# A helical minibinder against an Amycolatopsis winged helix protein

A phenylalanine, one helical turn beyond a proline, marks the binding site on this target, a winged helix DNA-binding domain-containing protein from Amycolatopsis. All structures and binding effects described here are computed, and none is measured in a laboratory.

Target sequence: MPAFQRELDPLLLLPVRLFIACLLADMRWCEDVTVQGVLGLSERKFAPHVERLRVAGYLESQTEGRRVKLRLTTLGLDRLTEHVKVLNRVASTAAELVAAQRAALRPPDRL

Starting binder, 80 residues: SKEEMLEELKEIAEAFGIDPEYYEAFEEFIESPNPKTLEKFDEVMEKLEEEAEEKGDEKAMLFLIYISYNAVTFFLKKLA

Predicted structure:
């Protein structure tokens, strides 16, 4: 448990930020309104997630008039790739640990 | 399947003492993926992360990891 917590990226642990990174995984420039539209999030909810990723260097923005385009950086793709590898590895381990906890909390009291 | 995944998550949430609010928001998103359910899901996941970090609650953090895995798997399948 502690080992995979250190391997996971806190910025990508929240599903919406993970979704944003996945939508930009081809590293092409994509309009922010297109990404936002796929998710269906309000600006109030979408913008802070984008800013967190931008400040960390995971994505970059380009402004042309009123248009804002987003692209995942090389750092962002590397972090996403490693995060997904860890998620895949942890999924069965987490399920096993949770199943053991669940069994301990459900005594066999059937008659 | 979607039904099996949701049932497993409910059982895990109960075993870990996770507030139903967190599981229910995820279930609503999976059953009816739309802007409203996604915003609610995002909101409760931020709350879960904040509380888990503040309390050092390893069970809540493990639950968040498990939800994140299932959420992204669902999302990617929907895009395909």
């Amino acid at each position: 448990m502690p080992a995979f917590q250190r391997e996971l990226d806190p910025l990508l642990l929240l599903p919406v930020r993970l979704f944003i990174a996945c939508l930009l995984a081809d590293m092409r420039w994509c309009e922010d309104v297109t990404v936002q539209g796929v998710l269906g999030l309000s600006e109030r909810k979408f913008a802070p997630h984008v800013e967190r990723l931008r400040v960390a260097g995971y994505l970059e923005s380009q402004t042309e008039g009123r248009r804002v385009k987003l692209r995942l950086t090389t750092l962002g793709l590397d972090r996403l790739t490693e995060h997904v590898k860890v998620l895949n590895r942890v999924a069965s381990t987490a399920a096993e640990l949770v199943a053991a906890q669940r069994a301990a909390l459900r005594p066999p009291d059937r008659l | 399947s979607k039904e099996e995944m949701l049932e497993e998550l409910k059982e895990i949430a109960e075993a870990f003492g996770i507030d139903p609010e967190y599981y229910e928001a995820f279930e609503e998103f999976i059953e009816s993926p739309n802007p409203k359910t996604l915003e609610k899901f995002d909101e409760v996941m931020e709350k879960l992360e904040e509380e888990a970090e503040e309390k050092g609650d390893e069970k809540a953090m493990l639950f968040l990891i498990y939800i994140s895995y299932n959420a992204v798997t669902f999302f990617l399948k929907k895009l395909a």

At the start, binder helices 3 and 4 meet the target around Pro15, Val16 and Phe19. Helix 4 also reaches target Phe4 and the stretch from Leu87 to Ala94, while helix 1 lies against target Val98 and Arg102.

1. K55A replaces a helix 3 lysine that has no lasting contact with the target. The swap is predicted to make the binder bind about the same. Alanine makes no contact either, which probably explains the indifference, and the starting design remains the current lead.

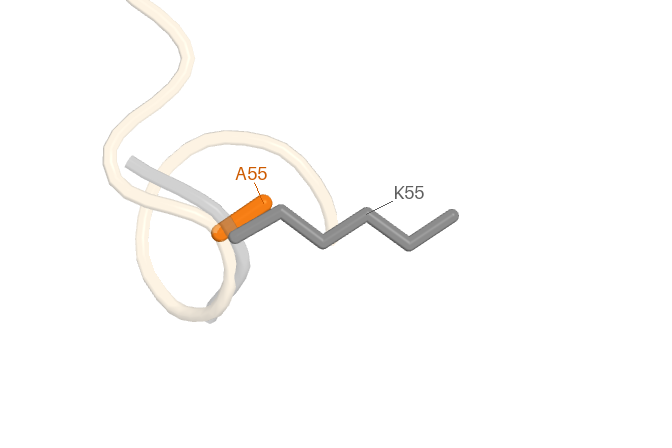
K55A, with no target residue near enough to draw; close-ups show the old side chain in gray, the new one in orange and target residues in blue. Each close-up shows one of several predicted models, with close polar atoms joined by dashes; some don't hold up in repeat predictions, and the text doesn't count them.

2. L38Y+E49W changes two helix 3 residues: Leu38, which rests on target Val16, Leu39 and Leu41, and Glu49, which lies against target Leu14. What the pair produces is much weaker predicted binding, and it is dropped. The mutant cannot be placed reliably. The larger rings may crowd the interface, but neither can be blamed alone.

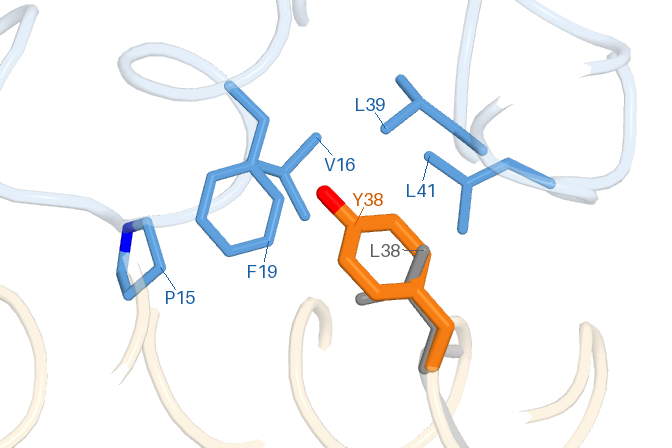
L38Y, overlaid on the earlier design's pose, with target Pro15, Val16, Phe19, Leu39 and Leu41.

3. E58G removes a helix 4 side chain that touches target Met1. The swap is likely to be neutral for modelled binding and is not kept. Glycine only grazes Met1, while binder Ile65 picks up target Leu13. The contact with the very tip of the target chain seems to matter little.

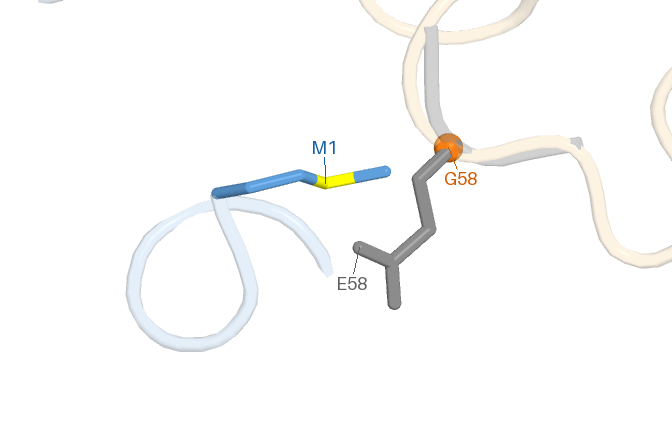
E58G beside target Met1.

4. S68V replaces a helix 4 serine that hydrogen-bonds to the backbone of target Leu13. It is predicted to make the binder bind better, and the mutant becomes the current lead. Val68 sits against target Pro15, suggesting that nonpolar contact with the proline ring outweighs the hydrogen bond. Elsewhere, binder Met61 gains target Phe4, while binder Leu38 and Leu62 lose target Leu41 and Met1, respectively.

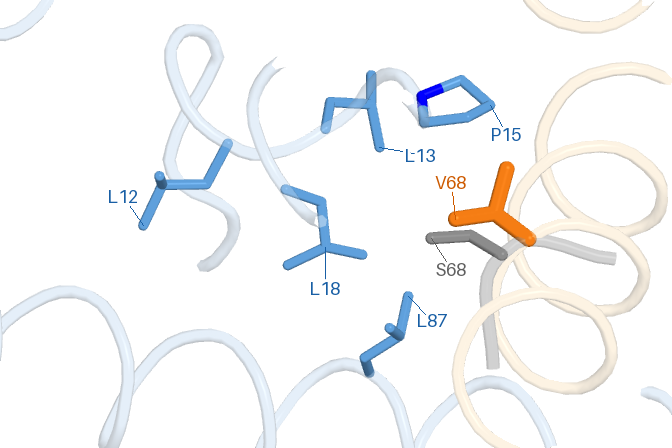
S68V with target Leu12, Leu13, Pro15, Leu18 and Leu87.

5. D42L changes a helix 3 aspartate that touches target Val16 and hydrogen-bonds to its backbone. The computed result is far weaker binding, so Asp42 stays. No dependable pose emerges for the mutant. A leucine side chain cannot accept a hydrogen bond, so the swap plausibly removes a polar anchor that positions the helix.

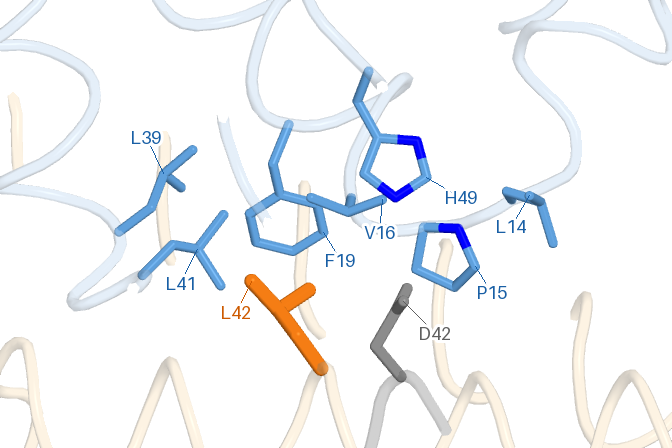
D42L with target residues including Leu14, Pro15, Val16 and His49.

6. F75Y adds a hydroxyl to a helix 4 ring nestled among target Phe19, Leu23 and Leu39. Relative to the current lead, it is expected to be detrimental to binding and is set aside. Tyr75 keeps only Phe19, although binder Leu76 gains target Cys22. The hydroxyl probably fits poorly in this oily patch.

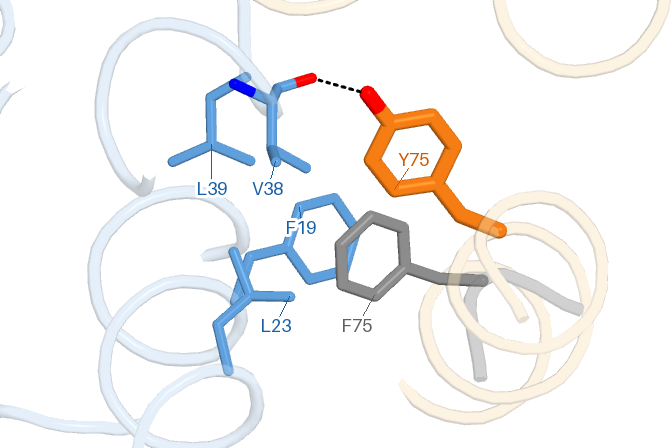
F75Y with target Phe19, Leu23, Val38 and Leu39.

7. V72L lengthens a helix 4 side chain that contacts target Leu18 and Phe19. In the prediction it makes the binder bind better, and it is carried forward. Leu72 retains both partners and reaches target Cys22, though binder Met61 loses target Phe4. The extra carbon appears to fill space that valine leaves empty.

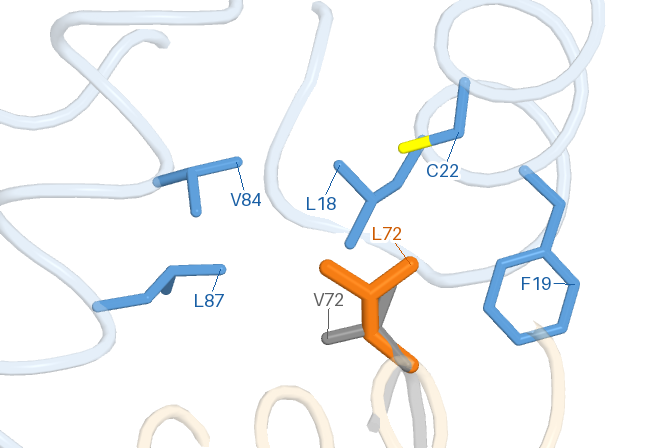
V72L with target Leu18, Phe19, Cys22, Val84 and Leu87.

8. E43Y+F75H alters Glu43 on helix 3, which only brushes target Lys45, and Phe75, which meets target Phe19, Leu23 and Leu39. What this produces is much weaker modelled binding, and both swaps are discarded. The mutant's placement is uncertain. A polar histidine in the hydrophobic patch is a plausible cause, but the tyrosine may contribute too.

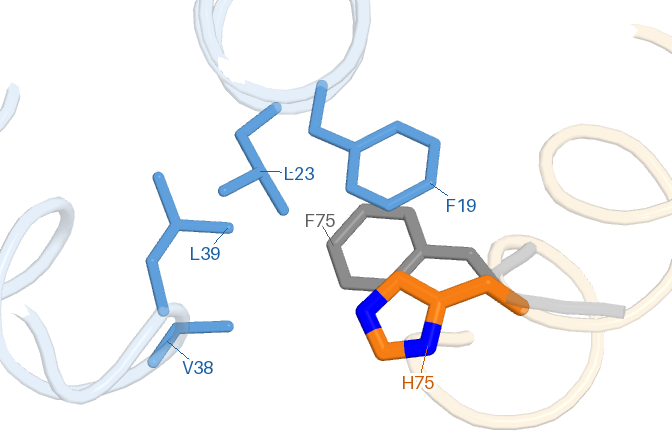
F75H with target Phe19, Leu23, Val38 and Leu39.

9. Y66A trims a helix 4 tyrosine that lies on target Ala91 and Ala94. The swap is predicted to be beneficial for binding and joins the current lead. Ala66 keeps Ala91, and binder Met61 regains target Phe4. A smaller side chain may let the two helices settle together more comfortably than the bulky ring allows.

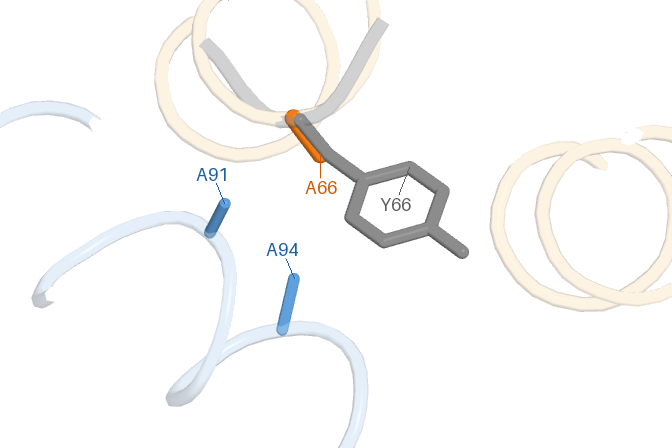
Y66A with target Ala91 and Ala94.

10. E39R reverses the charge of a helix 3 glutamate that forms a salt bridge with target Lys45. It is computed to make the binder bind far worse and is rejected. Arg39 puts a positive charge close to the lysine, so repulsion is the likely reason.

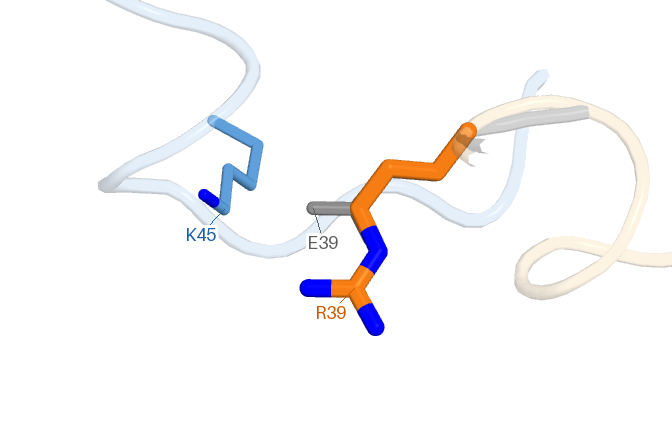
E39R beside target Lys45.

11. E43F replaces binder Glu43, which in the current lead also forms a salt bridge with target Lys45. The predicted effect is weaker binding, and the glutamate stays. Phe43 finds no steady partner, and binder Ala66 loses target Ala91. The mutant seems to give up a charge pair without earning any packing in return.

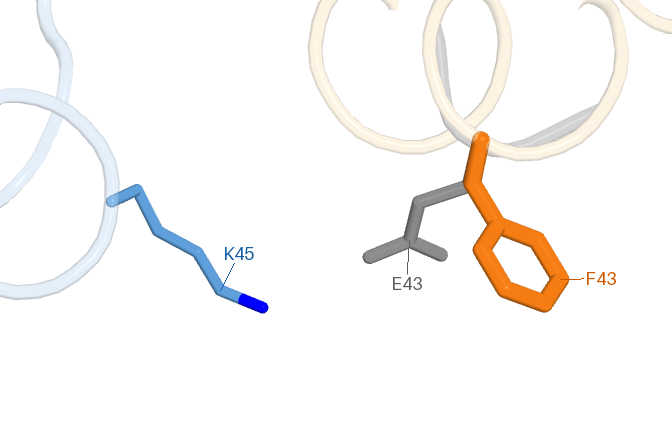
E43F beside target Lys45.

12. F75V puts a short, branched residue in place of the ring that spans target Phe19, Leu23 and Leu39. It is expected to be strongly detrimental to binding, and the current lead stands. Val75 reaches only Phe19. Nonpolar character alone is apparently insufficient here, since the side chain must also extend across the patch.

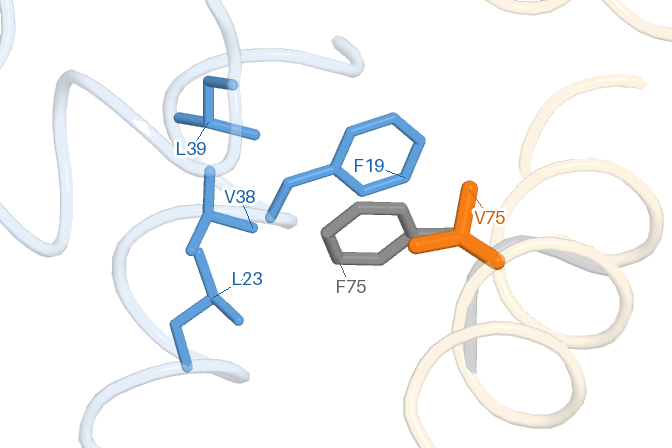
F75V with target Phe19, Leu23, Val38 and Leu39.

13. E8K+A66V changes Glu8 on helix 1, which skims target Ala95, and Ala66, which touches target Ala91. The pair leaves predicted binding about the same and is not adopted. Lys8 has no stable contact, while Val66 still meets Ala91. Position 66 seems to tolerate modest bulk, though the two effects could offset each other.

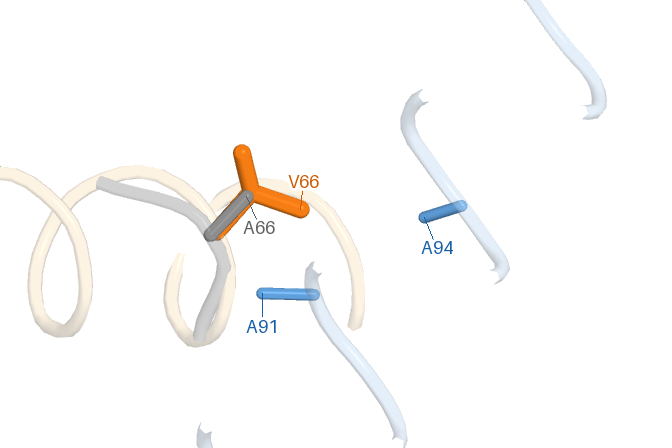
A66V with target Ala91 and Ala94.

14. M45L replaces a helix 3 methionine that leans on target Pro15. What it produces is weaker computed binding, so Met45 is retained. Leu45 touches the same proline, and the contacts do not explain the loss. Possibly the flexible, unbranched methionine follows the ring more closely.

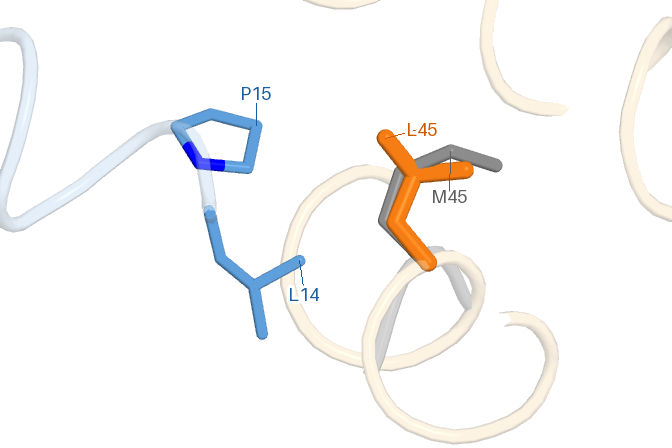
M45L with target Leu14 and Pro15.

15. A15R puts a long, charged side chain on helix 1, where alanine contacts target Val98. The swap is likely to be neutral for modelled binding and is left out. Arg15 only grazes target Gln101 and Arg102, while binder Glu11 takes up contact with Val98, perhaps compensating for the alanine.

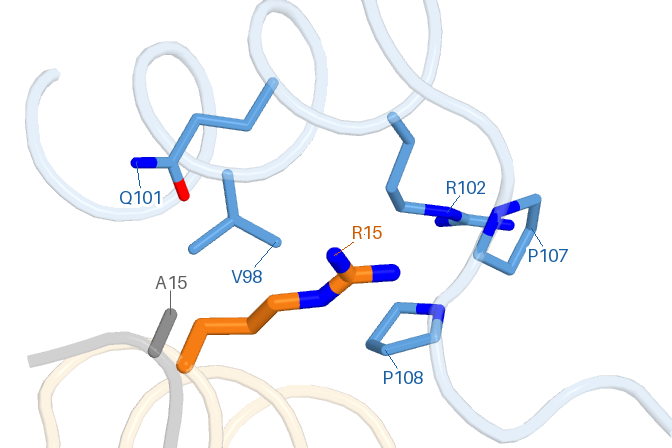
A15R with target Val98, Gln101, Arg102, Pro107 and Pro108.

16. E8L+E58M replaces two binder glutamates: Glu8, in marginal contact with target Ala95, and Glu58, now against target Pro2. Together they are predicted to make the binder bind far worse, and neither is kept. Leu8 still hardly reaches Ala95, and Met58 touches target Pro2 and Phe4. These contacts neither account for the drop nor show which swap causes it.

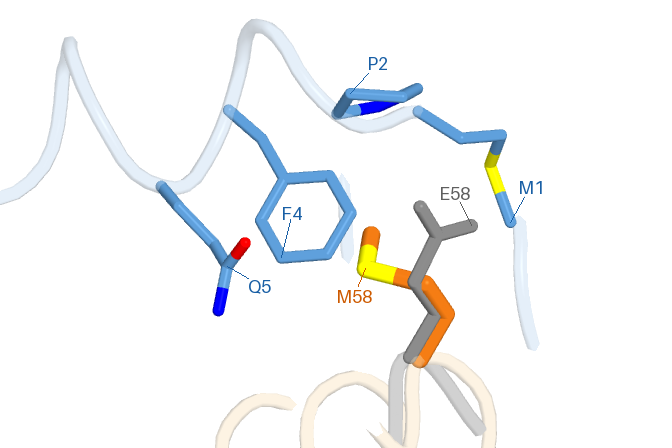
E58M with target Met1, Pro2, Phe4 and Gln5.

17. E39L+L62M changes binder Glu39, salt-bridged to target Lys45, and Leu62 on helix 4, which touches target Phe4. What the pair produces is tighter predicted binding, and it becomes the current lead. Binder Leu39 lies against target Leu41 and Lys45, while Met62 spans target Phe4, Val90, Thr93, Ala94 and Leu97. Binder Ile12 gains target Ala95, and binder Glu43 loses its salt bridge. Broader nonpolar packing probably outweighs both lost charge pairs, but neither swap can be credited separately.

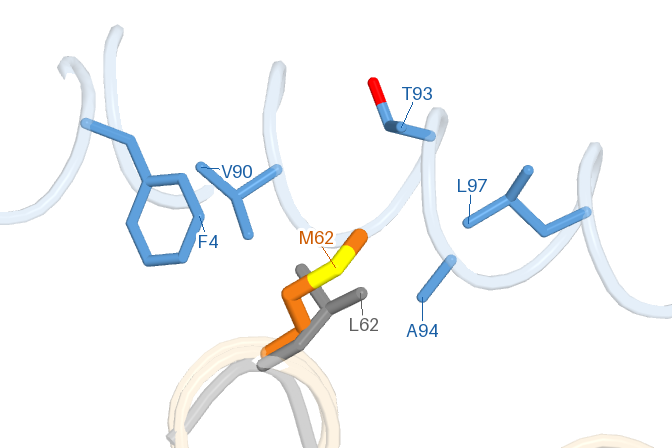
L62M with target Phe4, Val90, Thr93, Ala94 and Leu97.

The best design overall carries E39L+L62M+Y66A+S68V+V72L. It is predicted to bind far better than the start, with a confidently modelled interface.

Final sequence: SKEEMLEELKEIAEAFGIDPEYYEAFEEFIESPNPKTLLKFDEVMEKLEEEAEEKGDEKAMMFLIAIVYNALTFFLKKLA

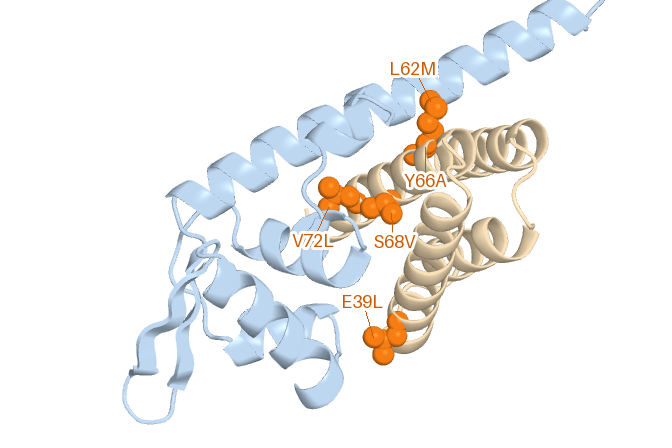
The whole final complex, with the target pale blue, the binder pale orange and the side chains that differ from the start as orange spheres.

The predictions favor a largely nonpolar face on binder helices 3 and 4, with each side chain sized to its place. Around target Phe19, that means leucine at binder position 72 and phenylalanine at 75. Around target Pro15 and Val16, it means valine at 68, methionine at 45 and an aspartate at 42 that can hydrogen-bond to the backbone. Opposite target Ala91, a small residue is favored at 66. Leucine at 39 and methionine at 62 are supported as a pair. Binder Ile12, Phe16, Leu38, Ile65 and Tyr69 add further packing, though none is tested alone.

The predictions argue against a positive charge at binder position 39, next to target Lys45, and against leucine at 42 or 45, phenylalanine at 43, tyrosine at 66, and a smaller or more polar side chain at 75. The combinations L38Y+E49W and E8L+E58M are also best avoided.